Changing a minibinder against a STAS/SEC14 domain

Our target was a STAS/SEC14 domain-containing protein from unclassified Deltaproteobacteria: MSEIVIDHSCKPIIFAKFTGPPEDQGILKYLDASDVDIARGEPYVLILEAMKLDTLSTTQRKLFASWIETNRLEIQRLCAGQAYVVPSVLQRMVIRSIFMLQPMPVAYKVFSTPKEAWEWCLERLEENNVTFEERIRTCPISA

We began with this 79-residue minibinder: NVSEEEAEDFERNEDFFQDLAWVERKAREKGLDGLSPEERRRQREILRSYREYMKSKFAKMGDEDGIADVDAFVDELEQ

Backbone model:
């Protein structure tokens, strides 16, 4: 059973992880949590890791695209960047296919490791003048 | 204020998601040796359309990594 685990212990970096292949219920939970995150009204960067992603159905891609469309202005105001961590080229194309329907309004990038995503997110925070505690400069996620 | 060009892109995205799902399903079914010549032609046409459409879209977005990923994805499926 796939779960979505969301870690807020290193804000403004929010780390979300699908523990198995993403399924409809887990996707909806991620989007609900994302609603809460933007409602908080604080600048953030998000890492979404899905190392067991195979594909997404058209319906699932539309769920993500519809969420972006609905929340476009809030994402632009609050999100300094969005990183995706997926295993291969096919999964990178699956992620990008969502943005063909609804372009991501902020910088995004796709990585093979969470450490690379973490470093990129720190750069995004610095470039956007978002203050953060020095302790988060060390990625807590094991390679 | 939606131009005629933008409306056509929106409709093509819907078709592309359906065609992409078909291509992905057939890729997962690698053991289907009996794909008809007709199915093979459709697969090739979808892959060609997917490549050109996606590259055009990513070029408009200035996403060079996306362009490279499209080429890698299509090349991988044609092997």
């Amino acid at each position: 059973m796939s779960e979505i685990v969301i870690d807020h212990s290193c804000k403004p970096i929010i780390f979300a992880k699908f523990t198995g292949p993403p399924e409809d219920q887990g996707i909806l939970k991620y989007l609900d949590a994302s609603d809460v995150d933007i409602a908080r009204g604080e600048p953030y960067v998000l890492i979404l890791e899905a190392m067991k992603l195979d594909t997404l159905s058209t319906t699932q891609r539309k769920l993500f695209a519809s969420w972006i469309e609905t929340n476009r202005l809030e994402i632009q105001r609050l999100c300094a960047g969005q990183a995706y961590v997926v295993p291969s080229v096919l999964q990178r194309m699956v992620i990008r296919s969502i943005f063909m329907l609804q372009p991501m309004p902020v910088a995004y990038k796709v990585f093979s490791t969470p450490k690379e995503a973490w470093e990129w997110c720190l750069e995004r925070l610095e470039e956007n003048n978002v203050t953060f505690e020095e302790r988060i400069r060390t990625c807590p996620i094991s390679a | 204020n939606v131009s005629e060009e933008e409306a056509e892109d929106f409709e093509r995205n819907e078709d592309f998601f359906q065609d992409l799902a078909w291509v992905e399903r057939k890729a997962r079914e690698k053991g289907l040796d009996g794909l008809s010549p007709e199915e093979r032609r459709r697969q090739r046409e979808i892959l060609r359309s997917y490549r050109e459409y996606m590259k055009s879209k990513f070029a408009k977005m200035g996403d060079e990594d996306g362009i490279a990923d499209v080429d890698a994805f299509v090349d991988e499926l044609e092997q």

The site included a helical stretch of the target from Val89 to Leu101, rich in greasy side chains and arginines, along with Thr58, Arg61 and Lys62. All structures and binding effects here were computed, not measured.

Our first step, Asn13Gly + Phe17Leu + Met54Phe + Lys57Tyr in the binder's first two helices, gave looser predicted binding than the start. Neither design docked convincingly, so contacts offered no explanation, and the start remained the current lead.

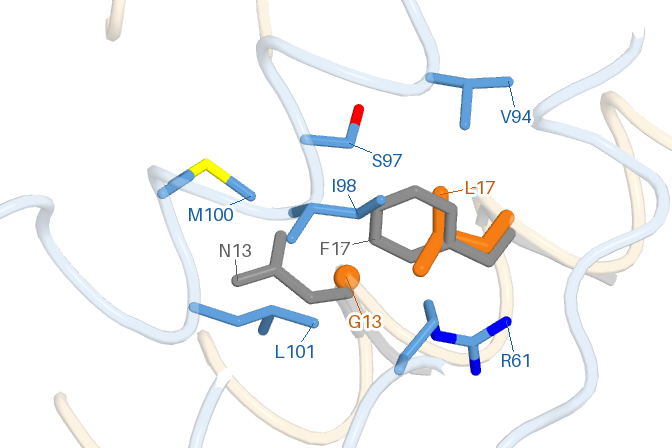
Phe17Leu and Asn13Gly near target Arg61, Val94 and Met100, with old side chains gray, new ones orange and target residues blue. Each close-up shows one of several predicted models, with close polar atoms joined by dashes; the discussion ignores those that don't recur across predictions.

Swapping in Glu14Gly + Arg48Lys + Glu76Arg made a far stronger predicted binder, and we kept all three. A credible complex emerged, with Gly14 grazing target Thr58 and Arg61, while the other two made no lasting contact. Removing a side chain may have let the first helix approach, though that mutation was never tested alone.

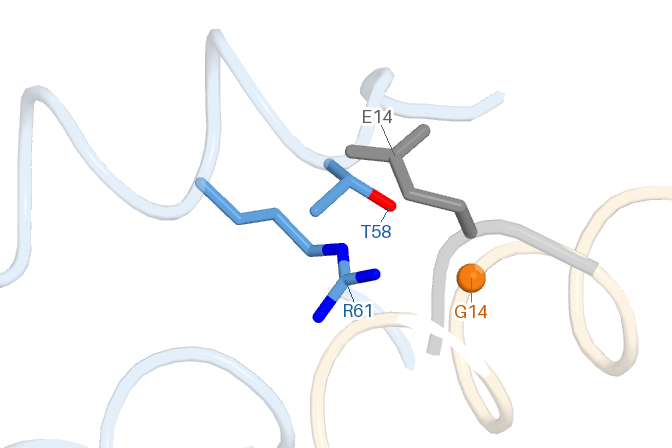
Glu14Gly beside target Thr58 and Arg61.

For Glu6Gln + Asn13Ala + Ala72Glu, the prediction was greatly improved binding, and this became the current lead. Position 13 traded a hydrogen bond to target Arg61 for packing against target Met100. In the third helix, Glu72 gained a salt bridge to target Arg92 and contact with Val89, while Gln6 brushed target Met100 and Leu101. Both greasy contact and charge pairing could have helped.

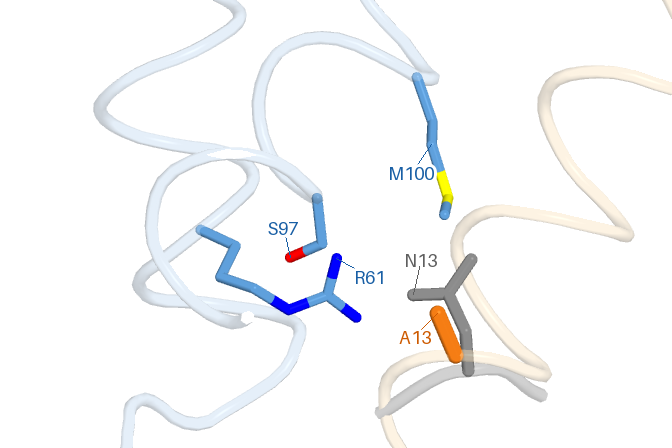
Asn13Ala with target Arg61, Ser97 and Met100.

With Val2Tyr + Phe10Leu + Asp65Glu + Asp69Thr, the binder appeared much weaker in the model and lacked a reliable placement. Phe10 had lain against target Thr58, Arg61, Lys62, Ile98 and Leu101, and Asp69 had paired with target Arg92 and Arg96. Losing either the broad ring or the charge could have been costly.

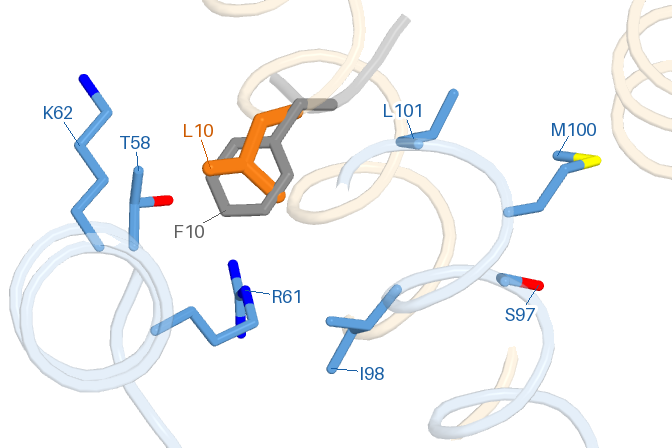
Phe10Leu among target Thr58, Arg61, Lys62 and Leu101.

Next, Asp65Arg + Glu72Asp + Phe73Leu was predicted to bind far more loosely. Arg65 brought positive charge up against target Arg96, and the shorter Asp72 lost the bridge to target Arg92. Leu73 touched target Val89 instead of Leu90 and Met93. Poorer charge matching was one plausible cause.

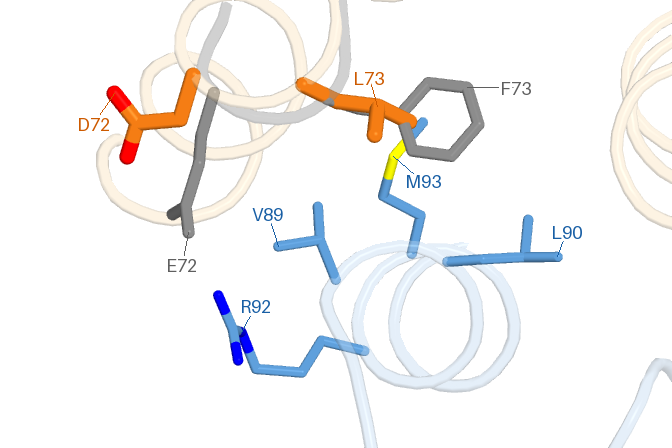
Phe73Leu and Glu72Asp with target Val89, Leu90, Arg92 and Met93.

Swapping in Gln6Glu + Ala13Gln + Phe17Leu + Glu24Lys left a much weaker predicted binder, with no dependable docking. Ala13 had rested on target Met100, Phe17 on target Leu90, Met93, Val94 and Ser97, and Glu24 on target Leu90. Glutamine may have been too bulky at 13, but four simultaneous mutations obscured the cause.

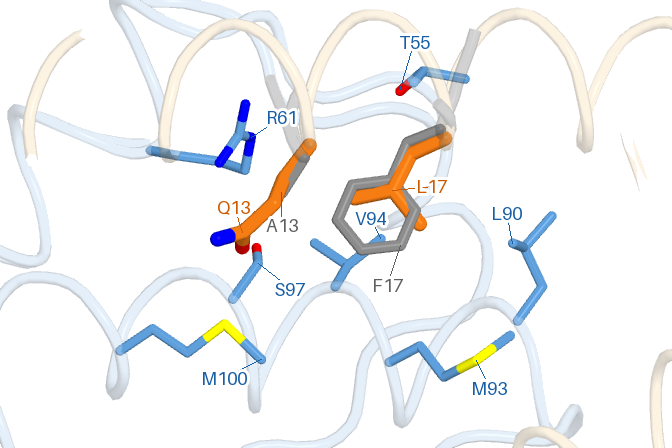
Phe17Leu and Ala13Gln near target Met93, Val94, Ser97 and Met100.

For Ala7Pro + Lys57Arg + Asp63Asn + Phe73Lys, computed binding fell sharply, and the placement became uncertain. Asparagine lacked the charge that had paired the loop residue Asp63 with target Arg96. Lysine replaced a ring that had covered target Leu90 and Met93, and proline may have distorted the first helix.

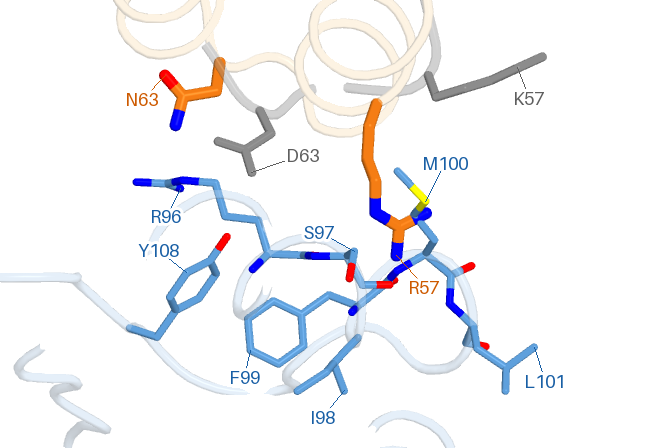
Lys57Arg and Asp63Asn near target Arg96, Met100 and Tyr108.

With Glu11Thr + Glu24Leu + Asp63Glu, the modelled binder held on far less tightly. Glu63 kept the salt bridge to target Arg96 but lost the hydrogen bond to Tyr108. The binder shifted, Leu24 only grazed target Val94, and Phe10 lost its backbone hydrogen bond to target Arg61. Side-chain length at 63 may have mattered alongside charge.

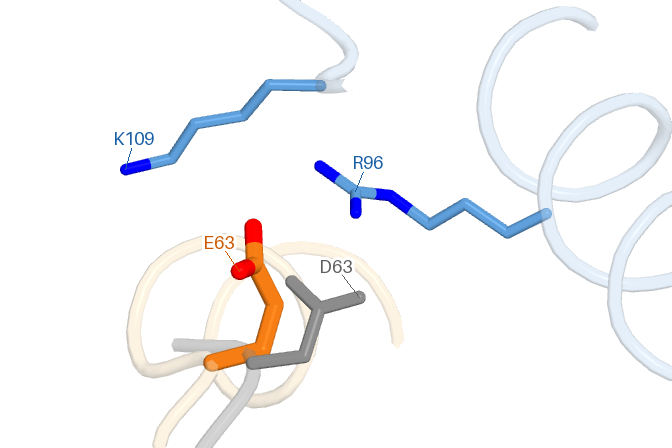
Asp63Glu with target Arg96 and Lys109.

Then Phe17Met + Asp69Leu + Val70Pro gave much looser predicted binding and no trustworthy complex. Leucine could not reproduce Asp69's two salt bridges, and proline, a poor helix former, replaced a valine that had touched target Met93. Either could have outweighed any effect of the flexible methionine at 17.

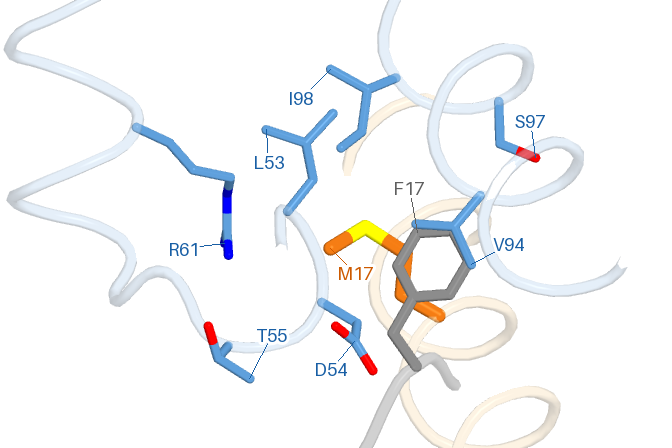
Phe17Met near target Arg61, Val94, Ser97 and Ile98.

Swapping in Phe10Val + Leu20Ile + Asp69Glu also made a far weaker predicted binder that docked unconvincingly. Valine offered much less surface than the ring at 10. The other mutations kept their chemistry but changed shape, where Leu20 had met target Leu90 and Asp69 had met the two arginines.

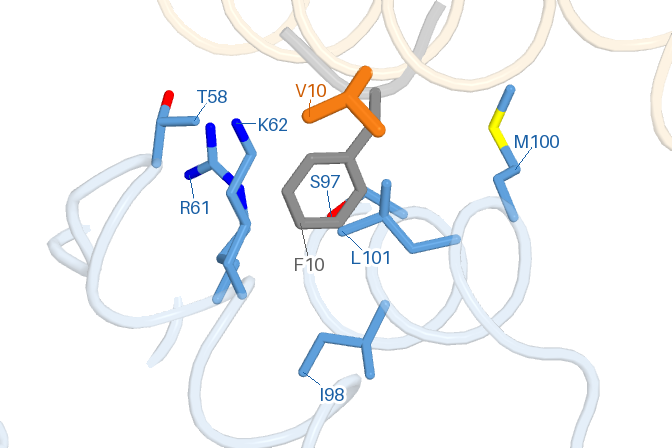
Phe10Val among target Thr58, Arg61, Lys62 and Leu101.

For Glu11Met + Phe17Leu + Glu52Pro + Lys57Leu, the forecast was greatly weakened binding. Leu17 kept only target Val94 of the ring's four partners. Leu57 settled against target Met100, but binder Met54 lost that contact. Pro52 had no steady partner, yet may have disturbed the second helix.

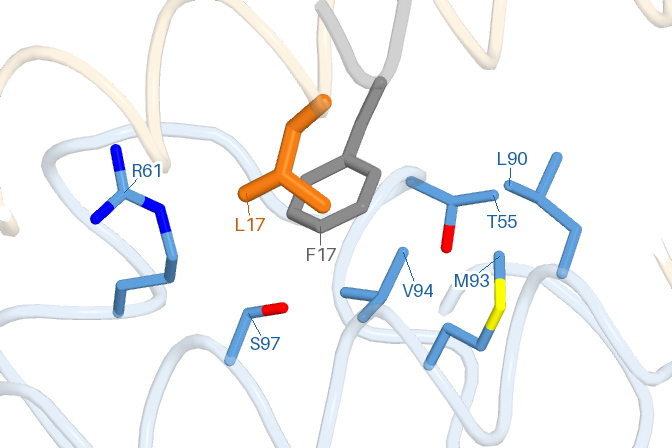
Phe17Leu with target Leu90, Met93, Val94 and Ser97.

With Val2Pro + Asp15Val + Phe17Leu + Glu52Lys, the binder appeared tighter in the model, and we carried all four forward. Leu17 now lay against target Arg61, Met93 and Val94, so leucine could evidently fit here despite its earlier setbacks. Pro2, in a loop, retained valine's contact with target Leu101, while positions 15 and 52 stayed off the interface. Binder Asn1 gained a backbone hydrogen bond to target Glu69, and Asp9 reached target Met100, although other contacts were lost. No single mutation could be credited.

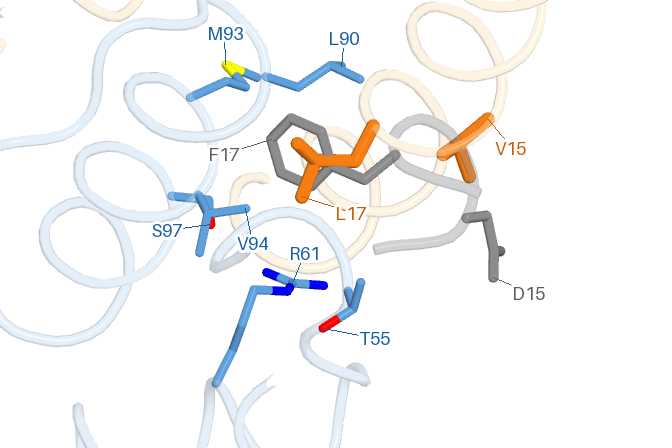
Phe17Leu and Asp15Val, with target Arg61, Met93 and Val94.

Against this new lead, Asp9Ala + Glu45Arg + Asp69Thr was predicted to bind far more loosely, without a settled position. Glu45 had made no lasting contact, whereas Asp9 had touched target Met100. Suspicion again fell on removing the charge that paired binder Asp69 with target Arg92 and Arg96.

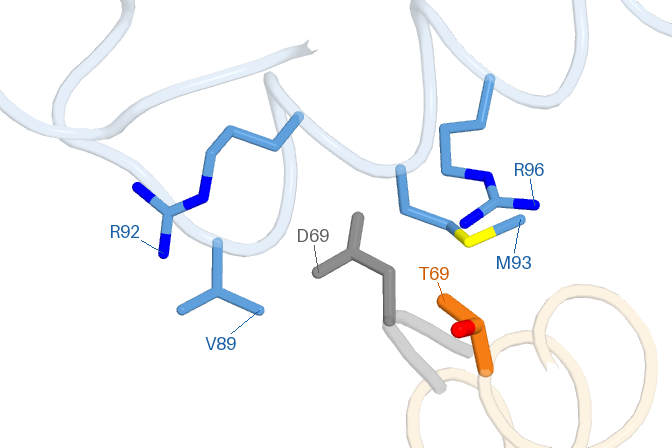
Asp69Thr with target Arg92, Met93 and Arg96.

Swapping in Phe10Gly + Glu24Met + Asp69Glu left a much weaker computed binder. Glycine gave up all of the ring's packing, and Glu69 on the binder bridged to target Arg96 but no longer Arg92. Met24 added target Val94 to its contact with Leu90, apparently too little compensation.

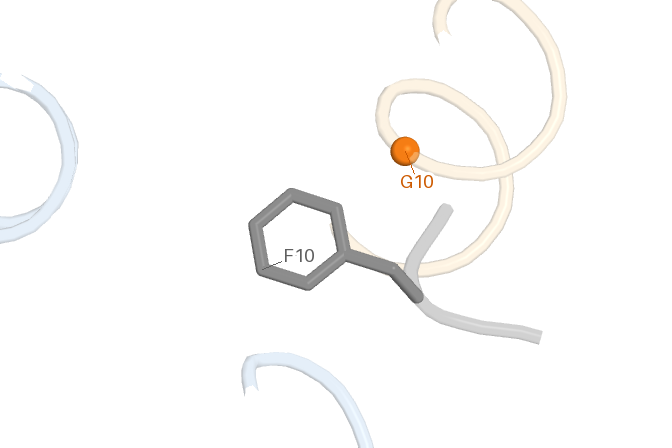
Phe10Gly, with no target residue near enough to draw.

For Gln6Asp + Phe10Ile + Glu11Asp + Phe73Leu, predicted binding dropped steeply, and the docking was doubtful. Two rings gave way to smaller side chains, at 10 and at 73, which had covered target Val89. Shortening Glu11 may also have compromised its salt bridge to target Lys62.

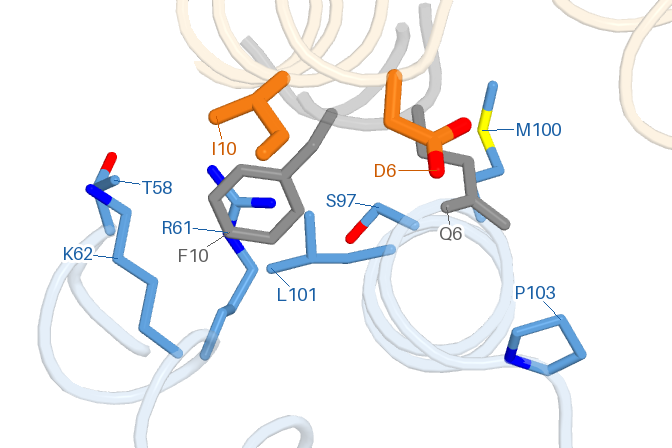
Phe10Ile and Gln6Asp near target Arg61, Lys62, Leu101 and Pro103.

With Gly14Val + Asp65Tyr + Gly66Asp, the modelled binder held far less tightly and found no convincing placement. The original residues had only skimmed the target, Gly14 at Arg61 and the other two at Arg96. Each replacement was larger, so crowding was a reasonable guess.

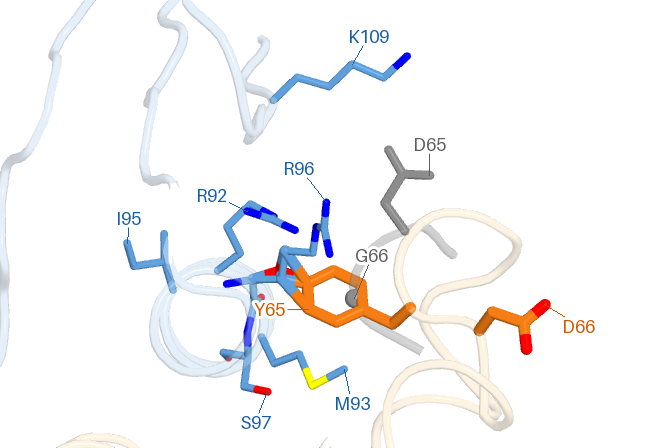
Asp65Tyr and Gly66Asp near target Arg92, Arg96 and Lys109.

Then Gln6Pro + Leu20Glu + Ala21Leu + Phe58Asn was predicted to bind much more loosely. Glu20 lost leucine's contact with target Leu90, and Asn58 only brushed target Arg96, where the ring had packed. Leu21 reached target Val94, but the binder shifted and its first two residues lost their contacts, perhaps because Pro6 disturbed the helix.

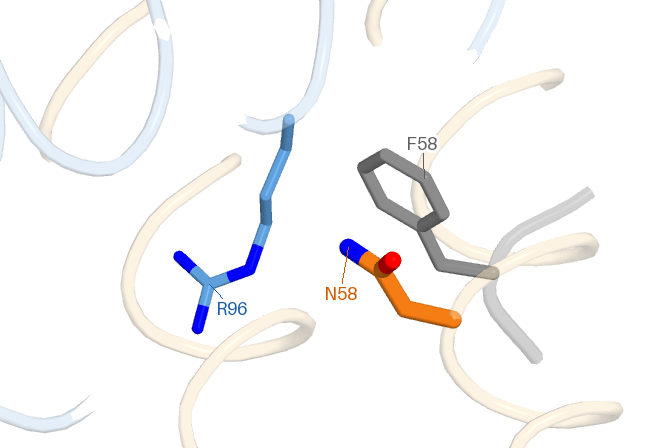
Phe58Asn beside target Arg96.

The best design was therefore the lead that last gained Val2Pro + Asp15Val + Phe17Leu + Glu52Lys, with a confidently modelled interface and far better predicted binding than the start: NPSEEQAEDFERAGVFLQDLAWVERKAREKGLDGLSPEERRRQREILKSYRKYMKSKFAKMGDEDGIADVDEFVDRLEQ

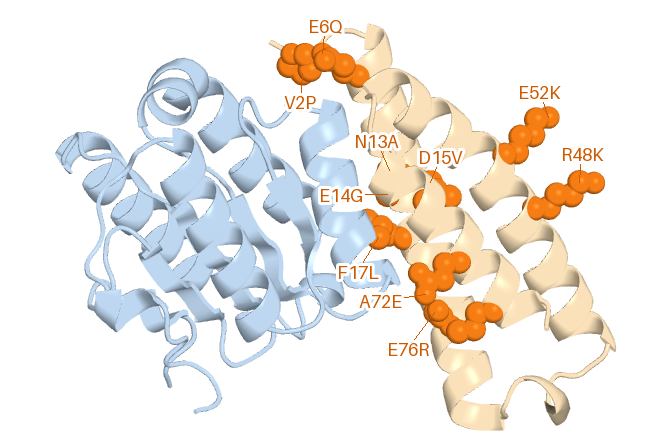
The final complex, with the target pale blue, the binder pale orange and side chains differing from the start as orange spheres.

So what did this target want? With mutations always arriving in groups, the lessons were inferences. The predictions favored broad hydrophobic coverage, notably Phe10 against target Thr58, Arg61, Lys62 and Leu101; every variant with a smaller residue there fared much worse. Leucine or phenylalanine served at 17, facing target Met93 and Val94, with Leu20 on target Leu90 and Phe73 on target Val89. The binder's Tyr50, Met54, Phe58 and Met61 completed the cover over target Met93, Arg96, Phe99 and Met100.

The predictions also favored short acidic side chains, Asp63 and Asp69, facing target Arg96 and, for Asp69, Arg92. No variant carrying even glutamate at either position kept pace. Binder Glu11 paired with target Lys62, and small residues suited 13 and 14. The things to avoid were proline within helices, positive charge beside the target's arginines, and added bulk where the two proteins already lay close.